Substitutions in a nanobody directed at a shikimate dehydrogenase domain

The surface covered by this nanobody consisted of a β-strand, the alanine-rich helix that follows it, and a few neighboring helix and loop residues. It belongs to the target, a shikimate dehydrogenase substrate binding N-terminal domain-containing protein from the Terrabacteria group. All structures and binding effects described here were computed, and only experiments could confirm them.

Target sequence: MTSSVFLLGDPVSRSLSPAMQNAAFAALGIDCRYVLREVDRAGLAGAMAELRADERILGANVTIPHKESVIAFLDDVDPQAARIGAVNTISRQGARLKGWNTDVG

Starting nanobody: EVQLVESGGGLVQPGGSLRLSCTASGMIRSINQMGWYRQAPGNQRELAATINRNGRIIYADSVKGRFTISRDKNTVYLQMNSLKPEDTAVYYCHLIGSRSEYLSREYWGQGTQVTVSS

Residues are numbered sequentially along each chain, not by an antibody scheme. In the starting model, the binder's CDR3 ran alongside target residues L36 to E38, pairing backbone to backbone, while CDR1, CDR2 and several framework side chains met the helix. Each step made one substitution in the baseline, the best design up to that point.

1. L103→E, in CDR3, was predicted to leave binding about the same. The leucine had packed against target S13 and L36, and the glutamate kept only L36. Elsewhere, binder N52 and S104 gained hydrogen bonds to the backbone of target A53 and L36, respectively, perhaps offsetting that loss. Leucine stayed in the baseline.

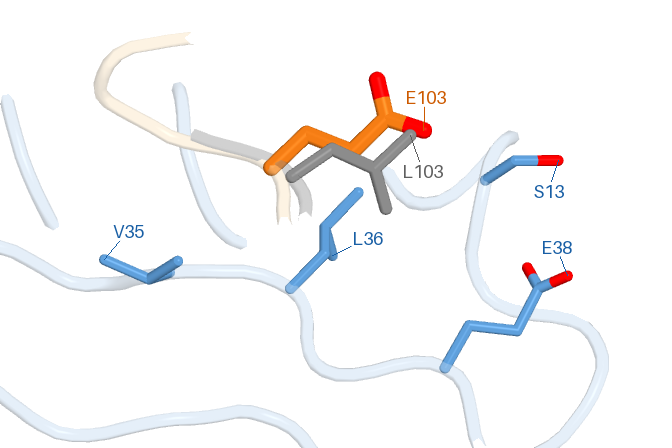
L103→E is shown with target S13, L36 and E38, the old side chain in gray, the new one in orange and target residues in blue. In every panel, a dashed line is a polar contact in that particular model; the text follows the consensus of the predictions, so the two can differ.

2. S104→G, also in CDR3, was predicted to weaken binding greatly. The serine had made backbone hydrogen bonds with target L36 and E38, and had both packed against and hydrogen bonded to R37. The glycine variant could not be placed reliably. Removing the hydroxyl and freeing the backbone probably undermined this paired segment.

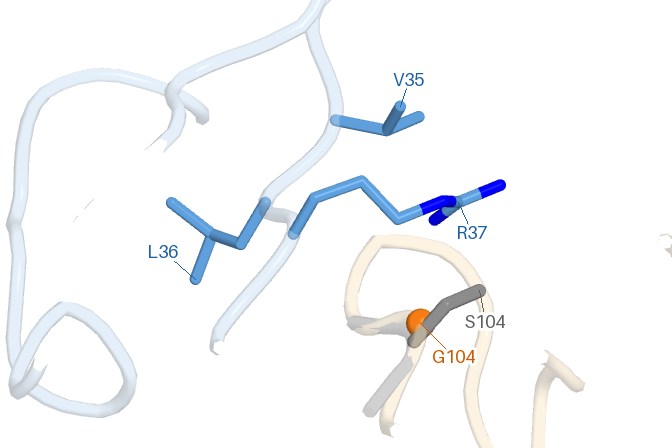
S104→G is shown beside target V35, L36 and R37.

3. In CDR2, R56→N was about level with the baseline by the score. Asparagine preserved the arginine's hydrogen bond to the backbone of target A53 but gave up its salt bridge with E55, suggesting that the charge pair contributed little. With nothing gained, arginine was retained.

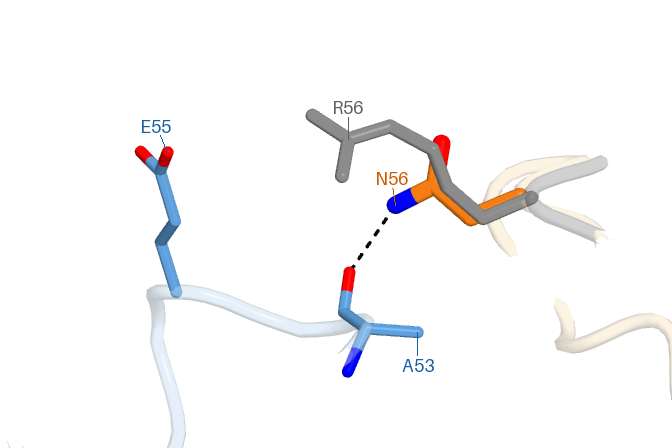
R56→N appears with target A53 and E55.

4. Q33→I, in CDR1, was computed to be highly unfavorable. The glutamine had lain against target E50 and hydrogen bonded to the backbone of G46 and E50 in the helix. No dependable pose emerged with isoleucine, whose branched, nonpolar side chain cannot supply such bonds, a likely reason for the decline.

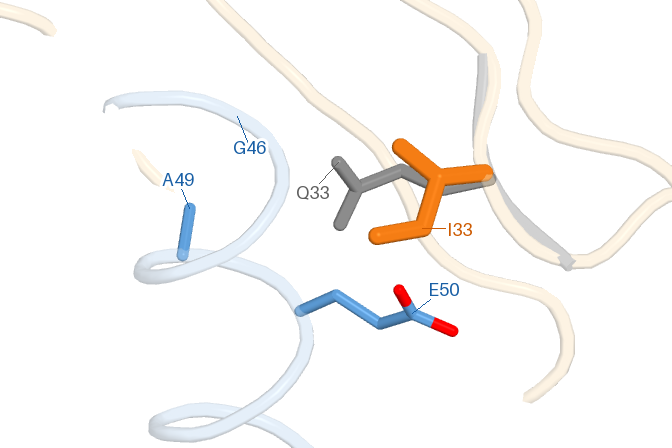
The Q33→I variant is laid onto the earlier design's pose, with target G46, A49 and E50.

5. The neighboring CDR1 substitution, N32→L, was predicted to destabilize the complex severely. The asparagine had only grazed target R37 and E50, yet the position of the leucine variant on the target was uncertain. Such slight contacts did not explain the result, though the asparagine may have helped shape its own loop.

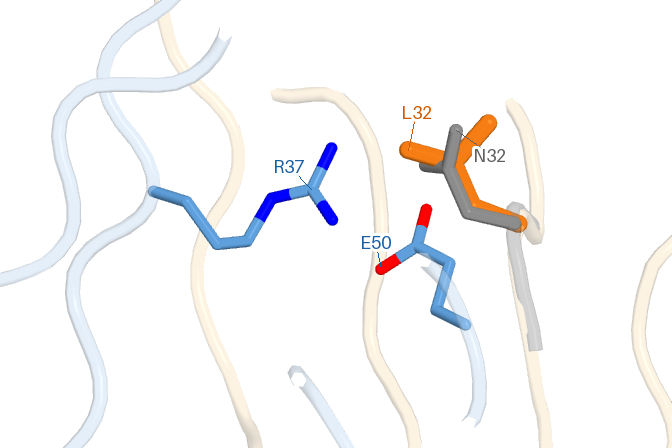
N32→L is drawn near target R37 and E50.

6. E106→V, in CDR3, was far inferior by the score. The glutamate had paired its backbone with target E38, packed on V39 and hydrogen bonded to the backbone of D40. Valine removed a like charge from the vicinity of D40, but the model settled on no convincing arrangement. The glutamate's polar contact was apparently worth more than any repulsion cost.

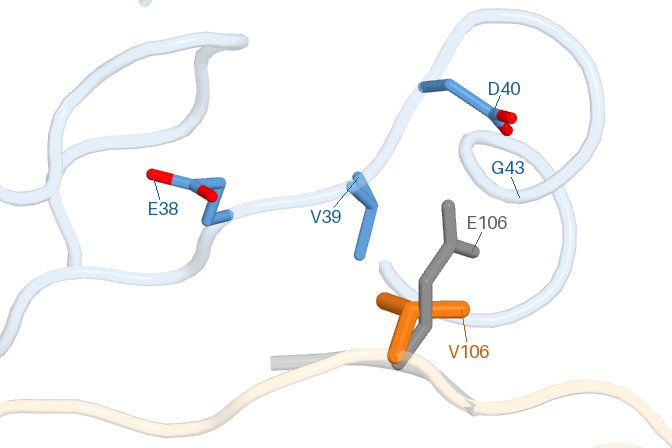
The E106→V variant is superimposed on the earlier design's pose, with target E38, V39 and D40.

7. R56→L, in CDR2, was predicted to weaken binding sharply, and its pose was unreliable. A leucine side chain can offer neither the salt bridge to target E55 nor the hydrogen bond to the A53 backbone. Since asparagine had managed without the salt bridge, the hydrogen bond seemed the more important.

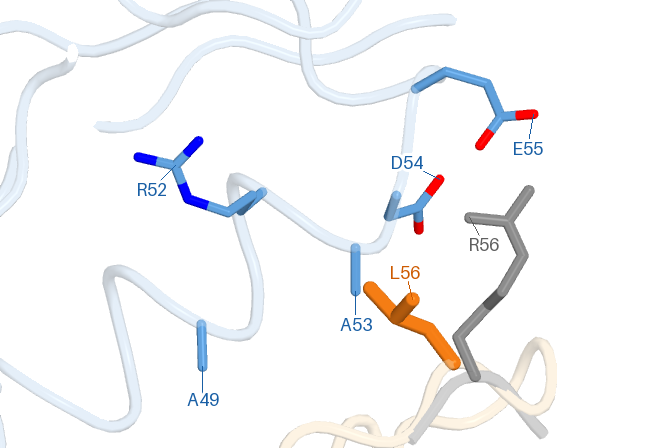
The R56→L variant is overlaid on the earlier design's pose, with target A53, D54 and E55.

8. E101→W, in CDR3, was computed to be unfavorable. The glutamate had packed on target R33 and formed a salt bridge with it. Tryptophan still touched R33 and also reached N22, but the extra packing seemingly did not make up for the lost charge pair or the added bulk.

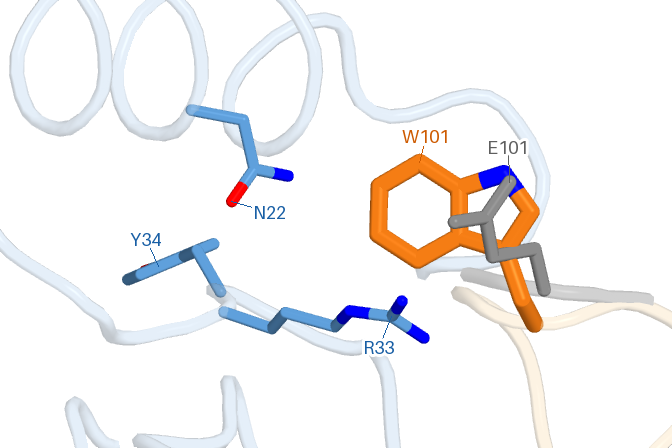
E101→W is shown with target N22, R33 and Y34.

9. R56→Y, in CDR2, was inferior by the score. Tyrosine rested against target A53 without reproducing the arginine's hydrogen bond there or its salt bridge to E55. Binder L47 also lost contact with target A45, although S104 gained a bond to the L36 backbone. Of the three replacements at position 56, only the one that kept the A53 hydrogen bond had held its ground.

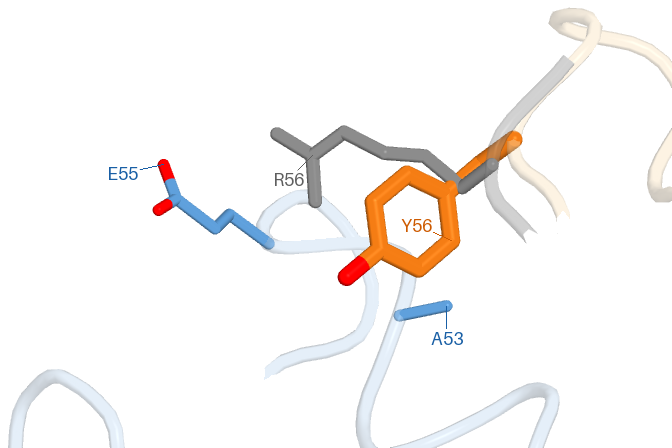
R56→Y is drawn beside target A53 and E55.

10. R105→Q, in CDR3, was computed to be roughly neutral. The arginine had made only marginal contact with target E38, whereas glutamine formed a hydrogen bond to it. The new bond brought no clear benefit, possibly because water competes well for such polar groups, and the baseline was unchanged.

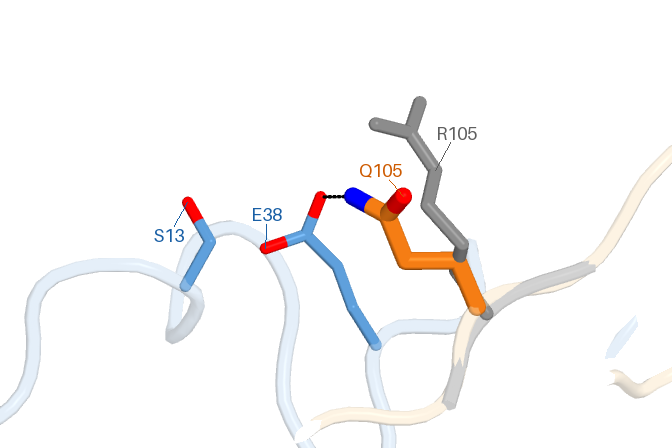
R105→Q appears with target S13 and E38.

11. Y102→F, in CDR3, left the predicted stability of the complex essentially unaltered. Phenylalanine kept the packing on target P18 and N22 and the backbone pairing with L36, so the hydroxyl appeared dispensable. In the framework, binder Y37 gained a hydrogen bond to the backbone of target G43, and binder R45 met A42, without overall advantage. Tyrosine remained.

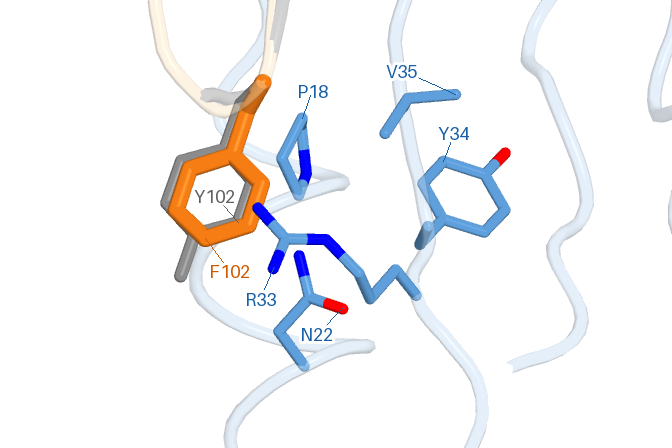
Y102→F is shown with target P18, N22 and R33.

12. I58→A, in CDR2, was predicted to strengthen binding. The isoleucine had packed on target A49, while alanine made no persistent contact with the target. The contacts alone did not account for the gain, but a smaller side chain may have let the nanobody sit more comfortably against the helix. This design became the baseline, and A58 was carried forward.

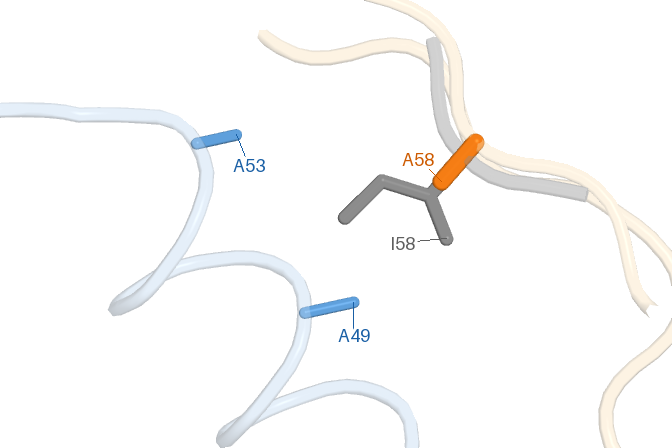
I58→A is drawn near target A49 and A53.

13. H94→V, at the base of CDR3, was far inferior to the new baseline by the score. Histidine had merely brushed target G43, and valine had no lasting contact. The losses lay elsewhere: binder I96 left target A47, R105 no longer packed on E38, and E106 lost its backbone pairing with E38. This suggested that the histidine supported the loop in its binding position.

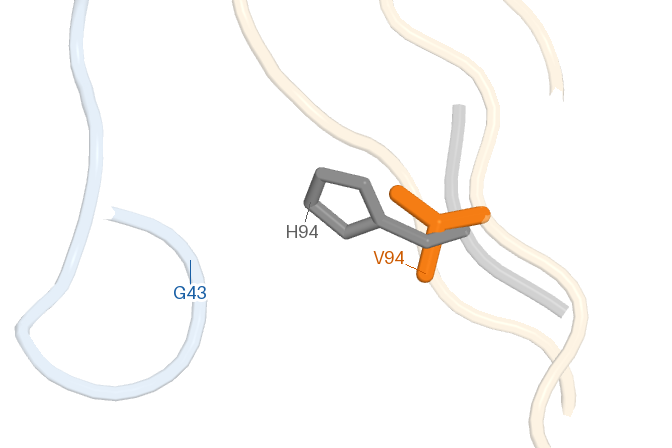
H94→V is shown beside target G43.

14. E106→W, in CDR3, was computed to be strongly unfavorable. The variant gave no trustworthy pose to compare with the glutamate's contacts on target E38, V39 and D40. Both a small and a large hydrophobic residue had now fared badly here, which pointed to the glutamate's polar end, rather than size alone, as the requirement.

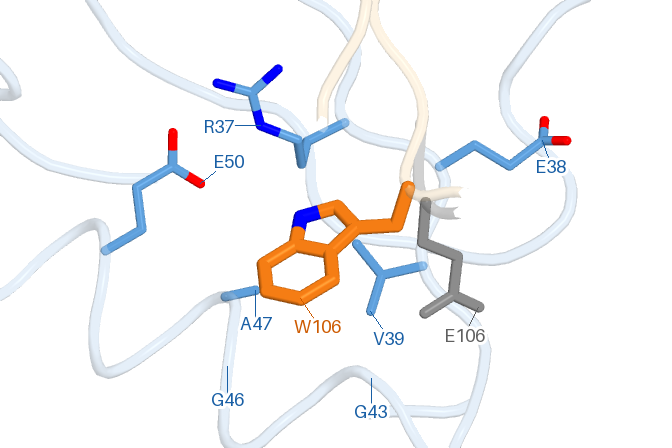
E106→W appears with target E38, V39, G43 and A47.

15. S104→N, in CDR3, was predicted to destabilize the complex markedly. Asparagine kept the backbone pairing with target L36 and E38, still packed on R37 and added contact with V35, but it lost the hydrogen bond to R37. Taken with the glycine result, this implied that the site needed serine's small, precisely placed hydroxyl as well as the backbone bonds.

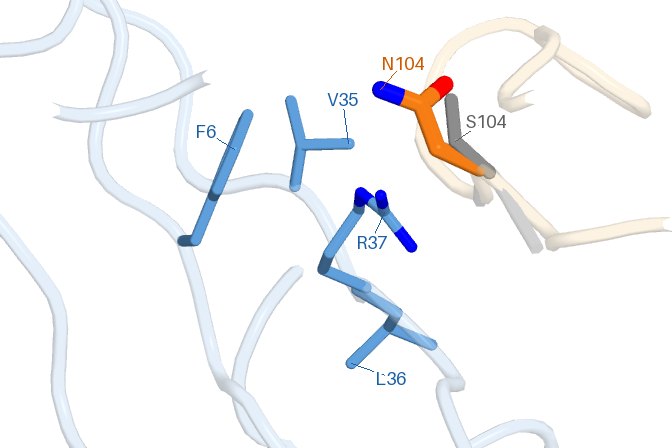
S104→N is drawn with target V35, L36 and R37.

16. R105→M, in CDR3, made little difference by the score. In this baseline the arginine packed on target E38, and methionine did likewise, while binder S104 picked up a hydrogen bond to the L36 backbone. As with glutamine, the positive charge seemed unnecessary, but there was no gain to carry forward.

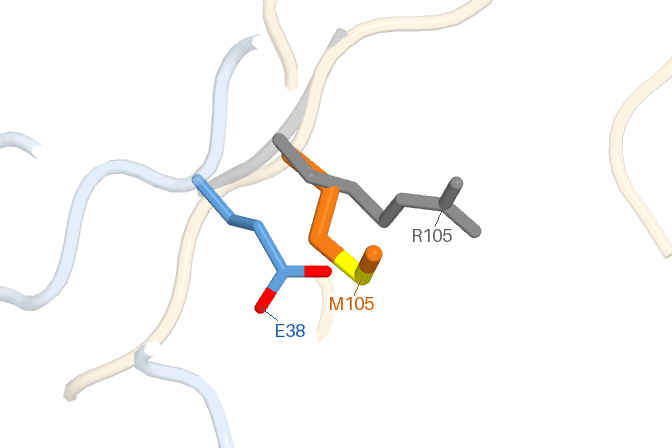
R105→M is shown against target E38.

17. L103→P, in CDR3, was predicted to weaken binding drastically. Where leucine had packed on target S13 and L36, the proline variant yielded no well-defined complex. Proline restricts the backbone and lacks an amide hydrogen, so it probably distorted the segment between binder Y102 and S104, both of which paired with the target strand.

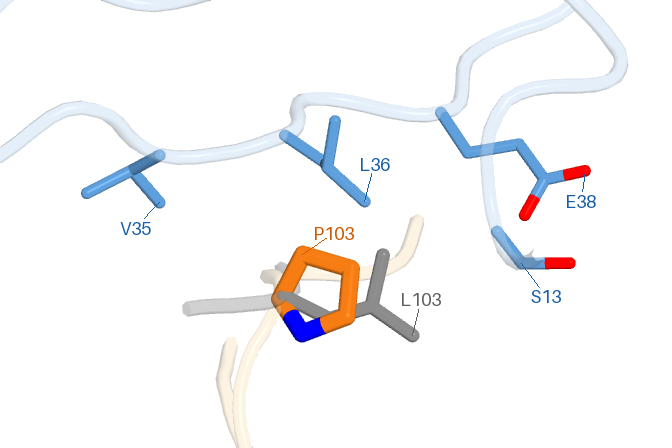
The L103→P variant is laid onto the earlier design's pose, with target S13, L36 and E38.

18. L103→Y, at the same position, was predicted to strengthen binding greatly. Tyrosine kept the leucine's packing on target S13 and L36 and extended to E38, adding both packing and a hydrogen bond. Binder R56 lost its packing on target A53, and S104 gained the bond to the L36 backbone, though that bond had also appeared in variants that did not improve. The likelier explanation was a ring that covered more surface and presented a hydrogen-bond donor to E38, which the glutamate of step 1 could not offer. The substitution was kept.

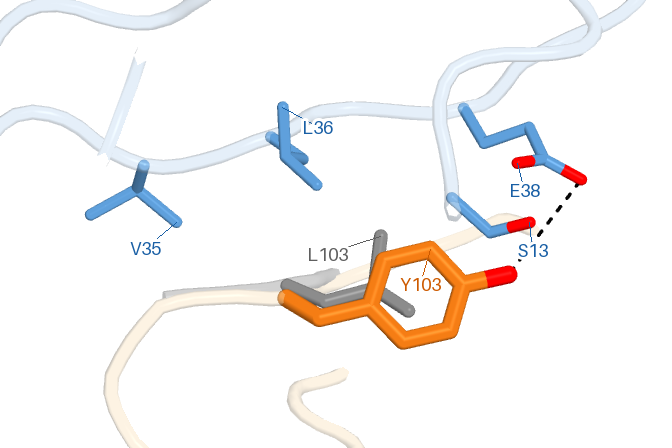
L103→Y is shown with target S13, L36 and E38.

The best design overall combined I58→A and L103→Y. It was far superior to the starting nanobody by the score, and its interface was modelled with confidence.

Final nanobody: EVQLVESGGGLVQPGGSLRLSCTASGMIRSINQMGWYRQAPGNQRELAATINRNGRIAYADSVKGRFTISRDKNTVYLQMNSLKPEDTAVYYCHLIGSRSEYYSREYWGQGTQVTVSS

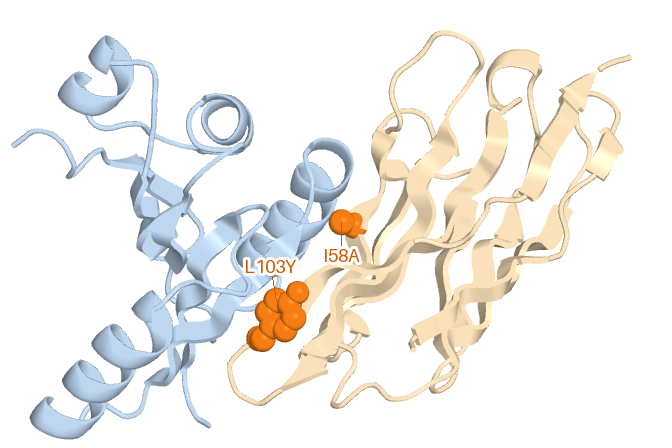
The whole final complex is shown with the target in pale blue, the binder in pale orange and the side chains that differ from the start as orange spheres.

For this target, the predictions favored a CDR3 that paired with the backbone of L36 and E38 through binder positions 102, 104 and 106. Along that stretch they favored an aromatic ring at 102, tyrosine at 103 to cover target S13, L36 and E38, serine at 104 to engage R37, and glutamate at 106 to meet the D40 backbone. Position 105 was tolerant. Glutamate was preferred to tryptophan at 101, although its salt bridge was absent from the final model.

Along the target helix, the predictions favored side chains able to hydrogen bond to backbone: binder Q33 to target G46 and E50, and arginine or asparagine at binder 56 to target A53. They also preferred a small residue at binder 58, and retention of N32 and H94 despite their scant direct contact. The changes they disfavored most were proline or glycine in the paired segment, a larger residue at 104, and hydrophobic replacements for the polar residues at 32, 33, 56, 94 and 106.